The starting design is a 69-residue minibinder that lays its β-sheet across a helix of its target, the enamine deaminase RidA (YjgF/YER057c/UK114 family) from Pseudomonadota.

Target: MMQYLDPERLPAPAGPYSQATRVSGPGEWLHISGQVGVNMDGTTPAAFEAQAELAWGYLAQALEAAGMDMGHVVKTTTYLVARADAAAMRAIRLRHLGAHRPASTLVLVAGLLDPAWKIEVEAVAFRPGGTH

Starting design: SNYDNYSALVARFKDEEKARELVEELKKDKSVRAVELEYDPDTDEYVVAMAVKNESKGKIIELYEELNR

Computed backbone of the complex, before any changes:
């Protein structure tokens, strides 16, 4: 079972996320490596939005391969290089997550491993059940 | 997942009240999957990020343009 927690002793969330996501009971965990905005052929699009859609799309593909979807995501961590890209990233995240409000970290970093990369996103997911 | 049925949009306002008016209208609209309001200190703008059904994109853009005149 997954539960959103916004404890009274923490500030109210500043966006569509939860201060914590509590998981209890049996199920399957999925840890997804950081996804970057690189095409399957190894090329990197110049536009941030194209990179962000690739990275979030790869999260969706990793979930699907495990029999999960975005509703199973417990935590996301997003690394950006430029503050100006945060708005587009948030809109793309809302498209993928909808009303789902997992725990979230969004941070600006000095750079990603390749200077052409503008975004990296990692996630942890959980699907309840698994024992019958 | 049905996220392919949605578009990601960003609307920017200098005027906080107009940004909040857009957010209030979007929260009432069943075609809006999610909406977020943030302040951008670098540009001094109020930023509305949203996910809307593809077929409603034009309607939402027109509303933004009317509010931001």
């Amino acid at each position: 079972m997954m539960q959103y927690l916004d404890p009274e002793r923490l500030p109210a969330p500043a966006g569509p996320y939860s201060q914590a996501t509590r998981v209890s009971g049996p199920g399957e965990w999925l840890h997804i490596s950081g996804q970057v905005g690189v095409n399957m052929d190894g090329t990197t699009p110049a536009a941030f939005e194209a990179q962000a859609e690739l990275a979030w799309g790869y999260l969706a593909q990793a979930l699907e391969a495990a029999g999960m979807d975005m509703g199973h995501v417990v935590k996301t961590t997003t690394y950006l290089v430029a503050r100006a890209d945060a708005a587009a990233m948030r809109a793309i995240r809302l498209r993928h997550l909808g009303a789902h409000r997992p725990a979230s970290t969004l941070v600006l970093v000095a750079g990603l491993l390749d200077p052409a990369w503008k975004i990296e996103v990692e996630a942890v997911a959980f699907r309840p059940g698994g024992t019958h | 997942s049905n996220y392919d049925n949605y578009s990601a949009l960003v609307a920017r306002f200098k005027d906080e009240e107009k940004a909040r008016e857009l957010v209030e209208e979007l929260k009432k609209d069943k075609s809006v999957r999610a909406v977020e309001l943030e302040y951008d200190p670098d540009t001094d703008e109020y930023v509305v990020a949203m996910a809307v059904k593809n077929e409603s994109k034009g309607k939402i853009i027109e509303l933004y343009e009317e509010l931001n005149r």

The binder's small sheet residues A8, V10, A34, A49 and A51 cover the target from A87 to G98, while binder Y3 rests against target A60, R95 and H96. Salt bridges surround this patch: binder D4 pairs with target R95, E36 with R90 and R93, E38 with R90, and D42 with R83. All structures and binding effects described here are computed, not measured.

Each mutant is compared with the parent sequence, the best design up to that point.

## Mutant 1: D4T/A51M

D4T/A51M is predicted to make the binder bind far worse, and no reliable complex emerges. Threonine lacks the charge that pairs with target R95, and methionine may be too long for the space against target L94 and R95. Either could be responsible, and neither is kept.

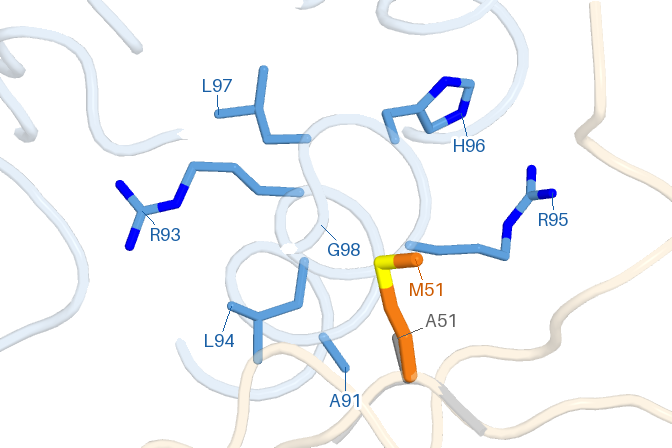
A51M overlaid on the parent's pose near target L94 and R95, with the old side chain gray, the new one orange and target residues blue. Only one of the repeated predictions is pictured each time, with dashes for its possible hydrogen bonds; only those that persist from model to model count as bonds in the text.

## Mutant 2: E38M/M50L

If the binder acquires E38M/M50L, the complex is expected to be more stable. Position 38 gives up its salt bridge but still lies against target R90 and now reaches A87, while position 50 remains marginal to the interface. Added nonpolar contact plausibly outweighs the lost charge, although the two mutations are not tested separately. Both enter the parent sequence.

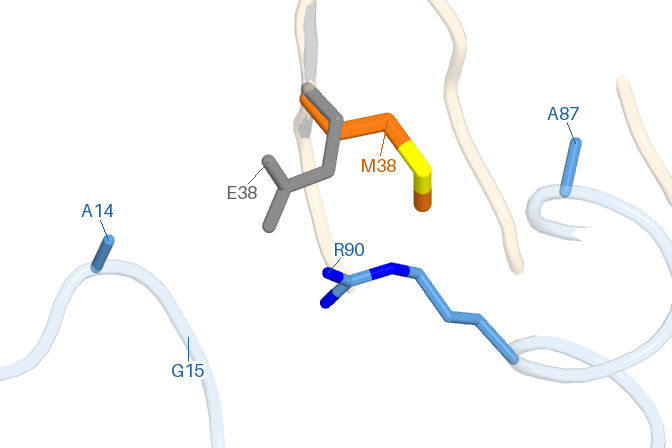
E38M beside target A87 and R90.

## Mutant 3: Y3W/A49P

Y3W/A49P leaves the binder with tighter predicted binding. W3 keeps the tyrosine's target partners, and P49 sits on target R90 and A91 as alanine did. The rings may fill space better, but the unchanged contacts do not explain the gain. Both mutations are carried forward.

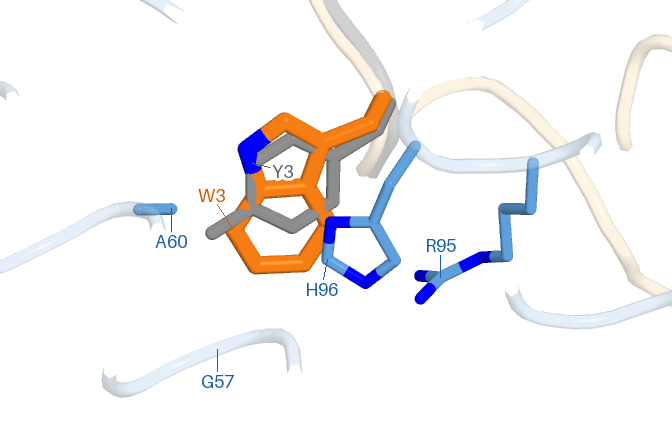
Y3W beside target A60, R95 and H96.

## Mutant 4: A34V/D42S

Following A34V/D42S, the modelled complex is far less stable. Serine loses the salt bridge to target R83, and valine only grazes target L94, where alanine fitted against both L94 and G98. Binder R33 and E36 also lose contacts, suggesting that the branched side chain pushes this strand out of place. The parent sequence stands.

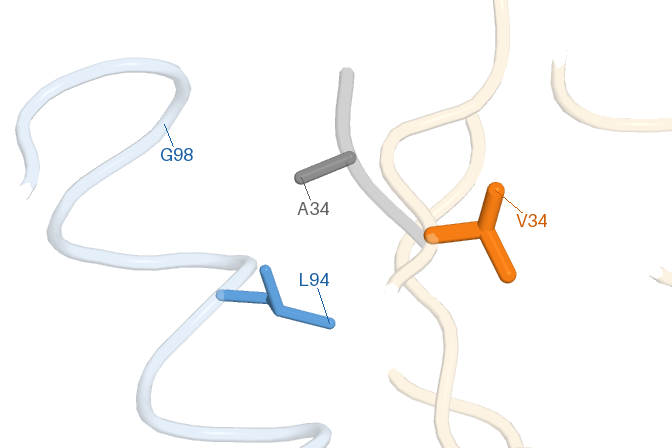
A34V beside target L94 and G98.

## Mutant 5: V47N/L50P

When the binder is modified by V47N/L50P, its predicted affinity falls sharply, with no dependable binding pose. Neither original residue has much contact with the target, so the damage probably lies in the fold: proline removes a backbone hydrogen-bond donor from the fourth strand, and asparagine suits a strand less well than valine. Both are discarded.

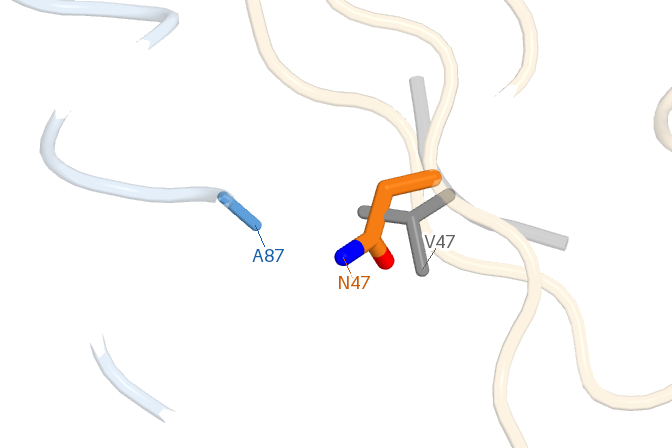
V47N near target A87.

## Mutant 6: W3Q/L50V

W3Q/L50V makes computed binding worse. Glutamine preserves the backbone hydrogen bond to target R95 but no longer reaches A60, and binder Y6 loses its own hydrogen bond to R95. With position 50 still peripheral, loss of the aromatic ring is a likely cause. The parent sequence is retained.

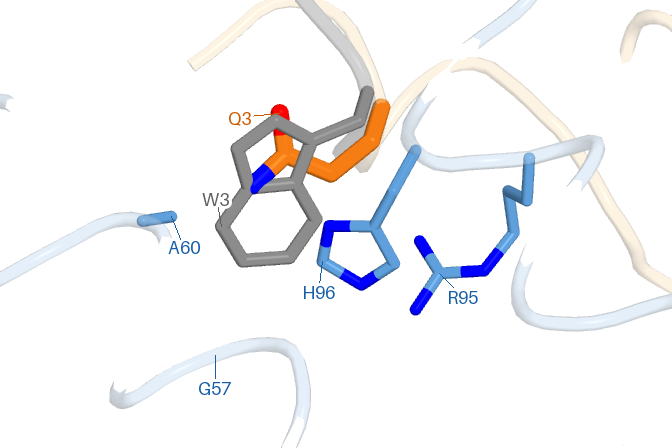
W3Q near target A60, R95 and H96.

## Mutant 7: R12Y/E36D

With R12Y/E36D, the complex is predicted to be less stable. Aspartate keeps the salt bridge to target R90 but, being shorter, no longer lies along that residue, hinting that reach matters as well as charge. Position 12 only brushes the target before and after, though it may also contribute. Neither mutation is kept.

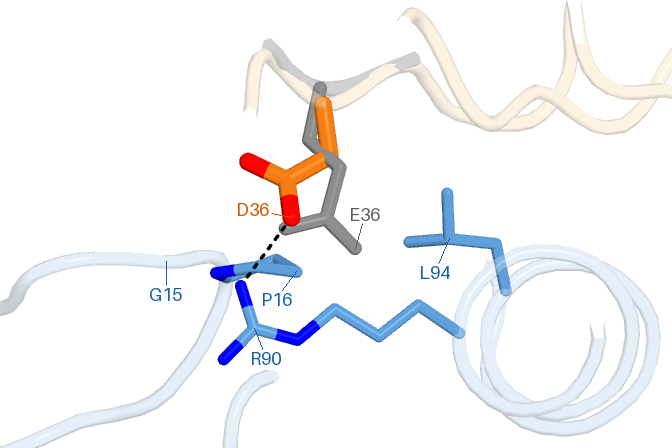
E36D beside target P16 and R90.

## Mutant 8: W3Y/K30P

W3Y/K30P is expected to leave the binder binding about as tightly. Tyrosine covers the same target residues as tryptophan, and position 30 lies off the interface, although binder Y6 loses its hydrogen bond to target R95. Either aromatic ring seems adequate, which points tentatively to A49P as the source of mutant 3's gain. The parent sequence is unchanged.

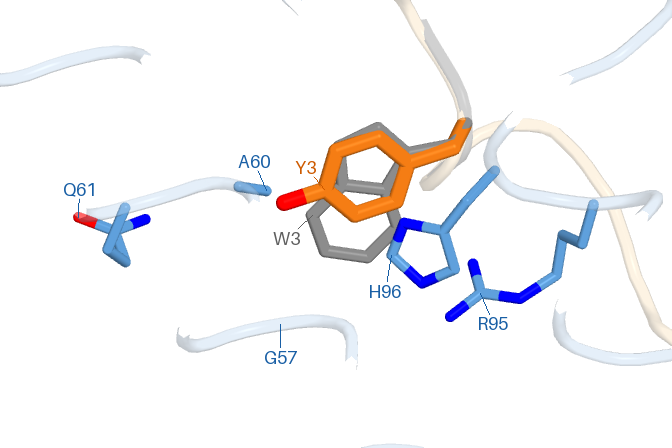
W3Y beside target A60, R95 and H96.

## Mutant 9: V10F/E36M

After V10F/E36M, the computed complex is much less stable and its geometry uncertain. Methionine cannot form the salt bridge to target R90, and phenylalanine may crowd target A87. The glutamate-to-methionine exchange accepted at position 38 here removes that arginine's remaining acidic partner. The pair is dropped.

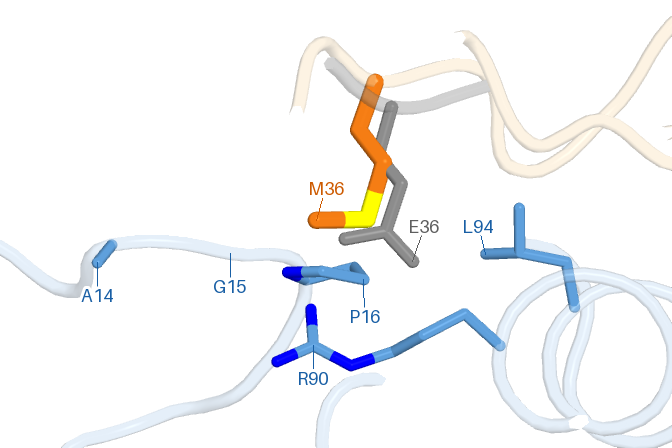
E36M overlaid on the parent's pose near target P16 and R90.

## Mutant 10: Y6W/R33Y

On introducing Y6W/R33Y, predicted affinity falls steeply. Binder R33 hydrogen-bonds to the backbone of target R95 and H96, near the end of the helix, where exposed carbonyls suit a positive side chain. Tyrosine loses these bonds, position 6 loses its bond to target R95, and the binder shifts. Neither mutation is adopted.

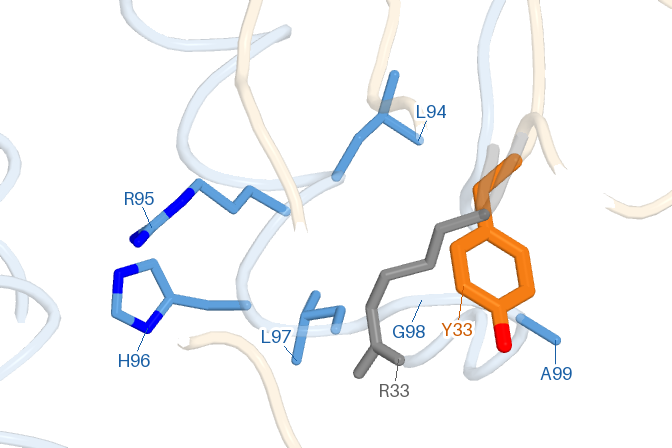
R33Y near target R95, H96 and G98.

## Mutant 11: E36Q/P49W

E36Q/P49W makes the binder bind far worse in the prediction, which finds no convincing placement for it. Glutamine keeps the length of glutamate but not its attraction to target R90, while tryptophan probably overfills the space against target R90 and A91. The parent sequence stays.

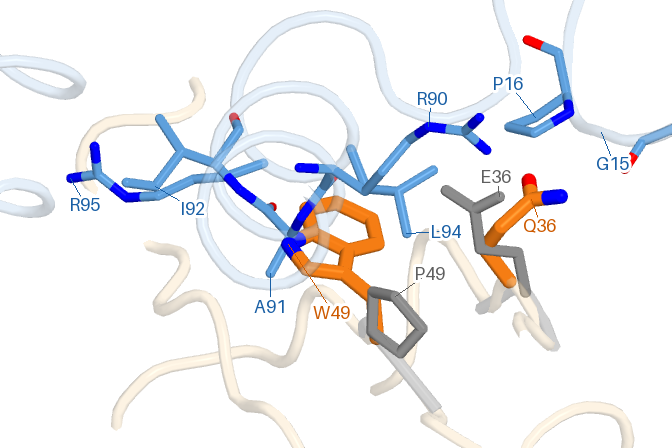
P49W and E36Q overlaid on the parent's pose near target P16, R90 and A91.

## Mutant 12: D4E/D42W

Given D4E/D42W, the modelled complex is about as stable as before. The salt bridges to target R95 and R83 both disappear, though tryptophan now rests against R83. These loop charges appear dispensable, unless the new contact offsets their loss, and this casts suspicion on A34V in mutant 4. The pair is not carried forward.

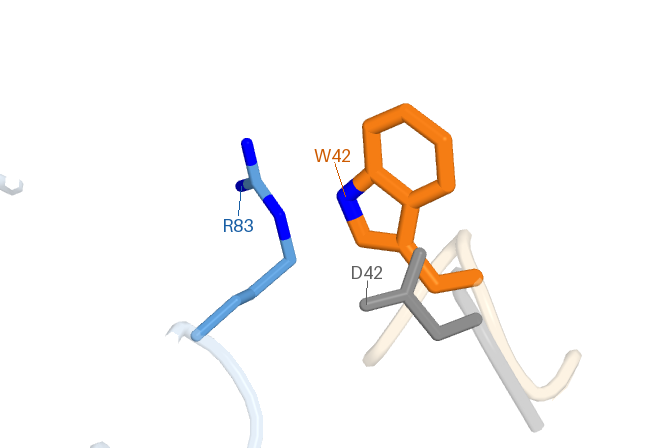
D42W beside target R83.

## Mutant 13: R33N/A51S

R33N/A51S is predicted to leave the binder binding less tightly. Serine keeps alanine's contacts with target L94 and R95, whereas the short asparagine loses the hydrogen bonds to the target backbone. As in mutant 10, this suggests that the arginine is worth preserving. Both mutations are rejected.

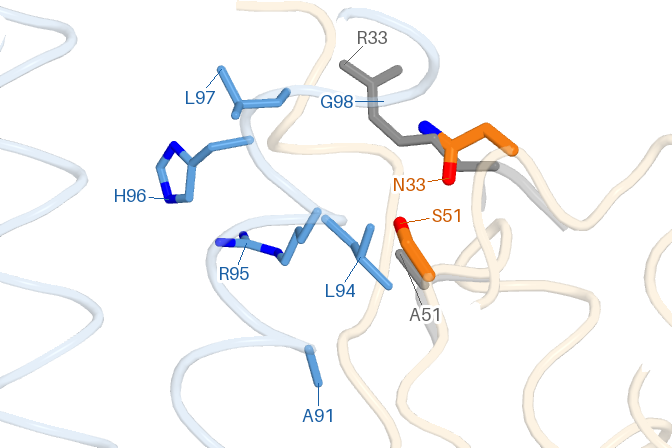
R33N and A51S near target L94, R95, H96 and G98.

## Mutant 14: V35Q/L50Y

Following V35Q/L50Y, the computed complex is more stable. Both positions only skim target L94 before and after, as position 50 does target A91, so the contacts offer no explanation. An effect within the binder's own fold is possible. Both mutations join the parent sequence.

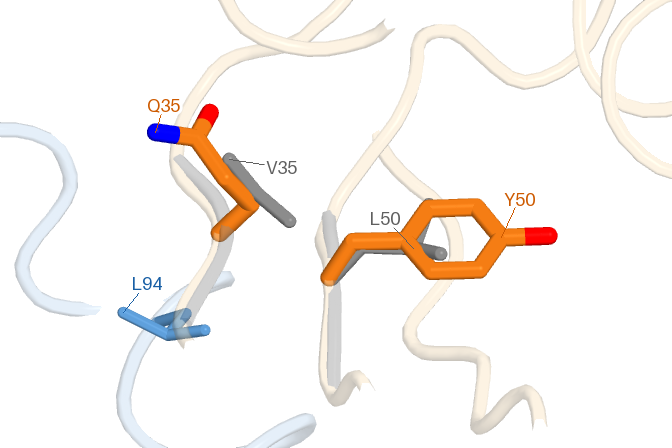
L50Y and V35Q near target L94.

## Mutant 15: A8L/E36W

With the binder altered by A8L/E36W, its expected affinity drops greatly, and no clear pose is found. Binder A8 nestles against target A91, I92 and R95, probably leaving little room for leucine. Tryptophan adds bulk and again removes the salt bridge to target R90. Neither is retained.

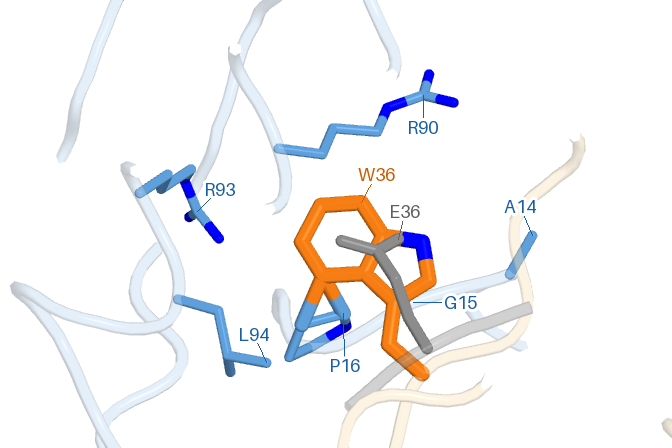
E36W near target P16, R90 and L94.

## Mutant 16: P41I/L67I

P41I/L67I makes predicted binding far worse and leaves the pose unresolved. Neither original residue makes steady contact with the target, so the interface does not account for this. Binder P41 may stiffen its loop, and L67 may support its helix better than a β-branched isoleucine. The parent sequence keeps both original residues.

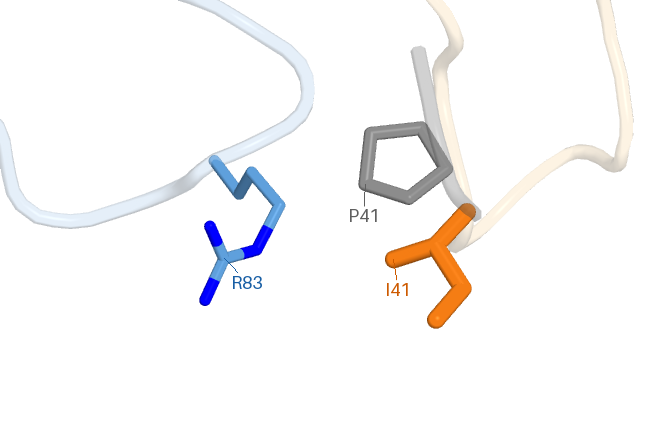
P41I near target R83.

## Mutant 17: N2D/K30P

If the binder acquires N2D/K30P, the complex is predicted to be about equally stable. Both loop positions lack lasting contact with the target before and after, consistent with their tolerance of change. The parent sequence remains as it is.

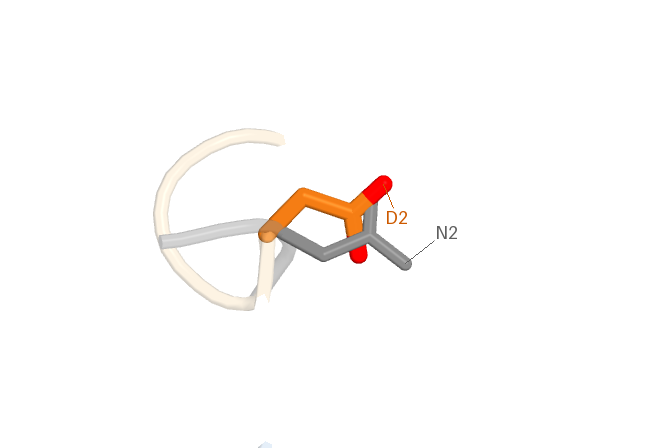
N2D, with no target residue close enough to be drawn.

## What the target favors

The best design carries Y3W/V35Q/E38M/A49P/M50Y, with position 50 reached by way of leucine. It is predicted to bind far better than the starting design, through a confidently modelled interface.

Final design: SNWDNYSALVARFKDEEKARELVEELKKDKSVRAQELMYDPDTDEYVVPYAVKNESKGKIIELYEELNR

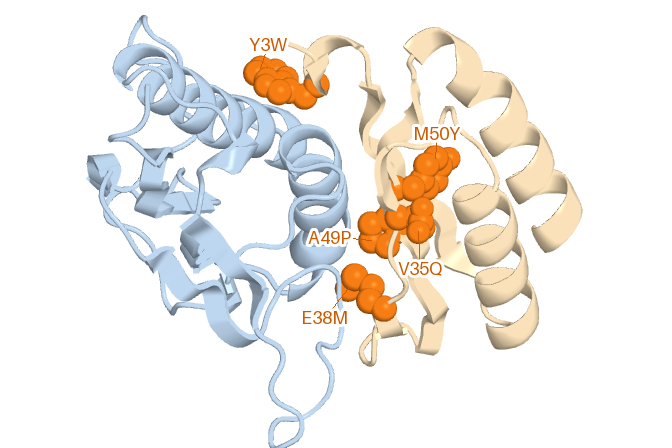
The final complex, with the target pale blue, the binder pale orange and side chains that differ from the start as orange spheres.

The predictions favor a flat, nonpolar sheet against the target helix, built from compact side chains at binder positions 8, 10, 34, 49 and 51. Around it they favor an aromatic ring at position 3 for target A60, R95 and H96, arginine at 33 for the backbone at the helix end, and glutamate at 36 for target R90. Methionine suits position 38 beside target A87, while the charges at binder positions 4 and 42 seem less important.

Because the mutations come in pairs, these individual assignments are inferences. Together they argue against enlarging the central side chains much, neutralizing or shortening binder E36, replacing R33, or disturbing the fold that holds these residues against the target.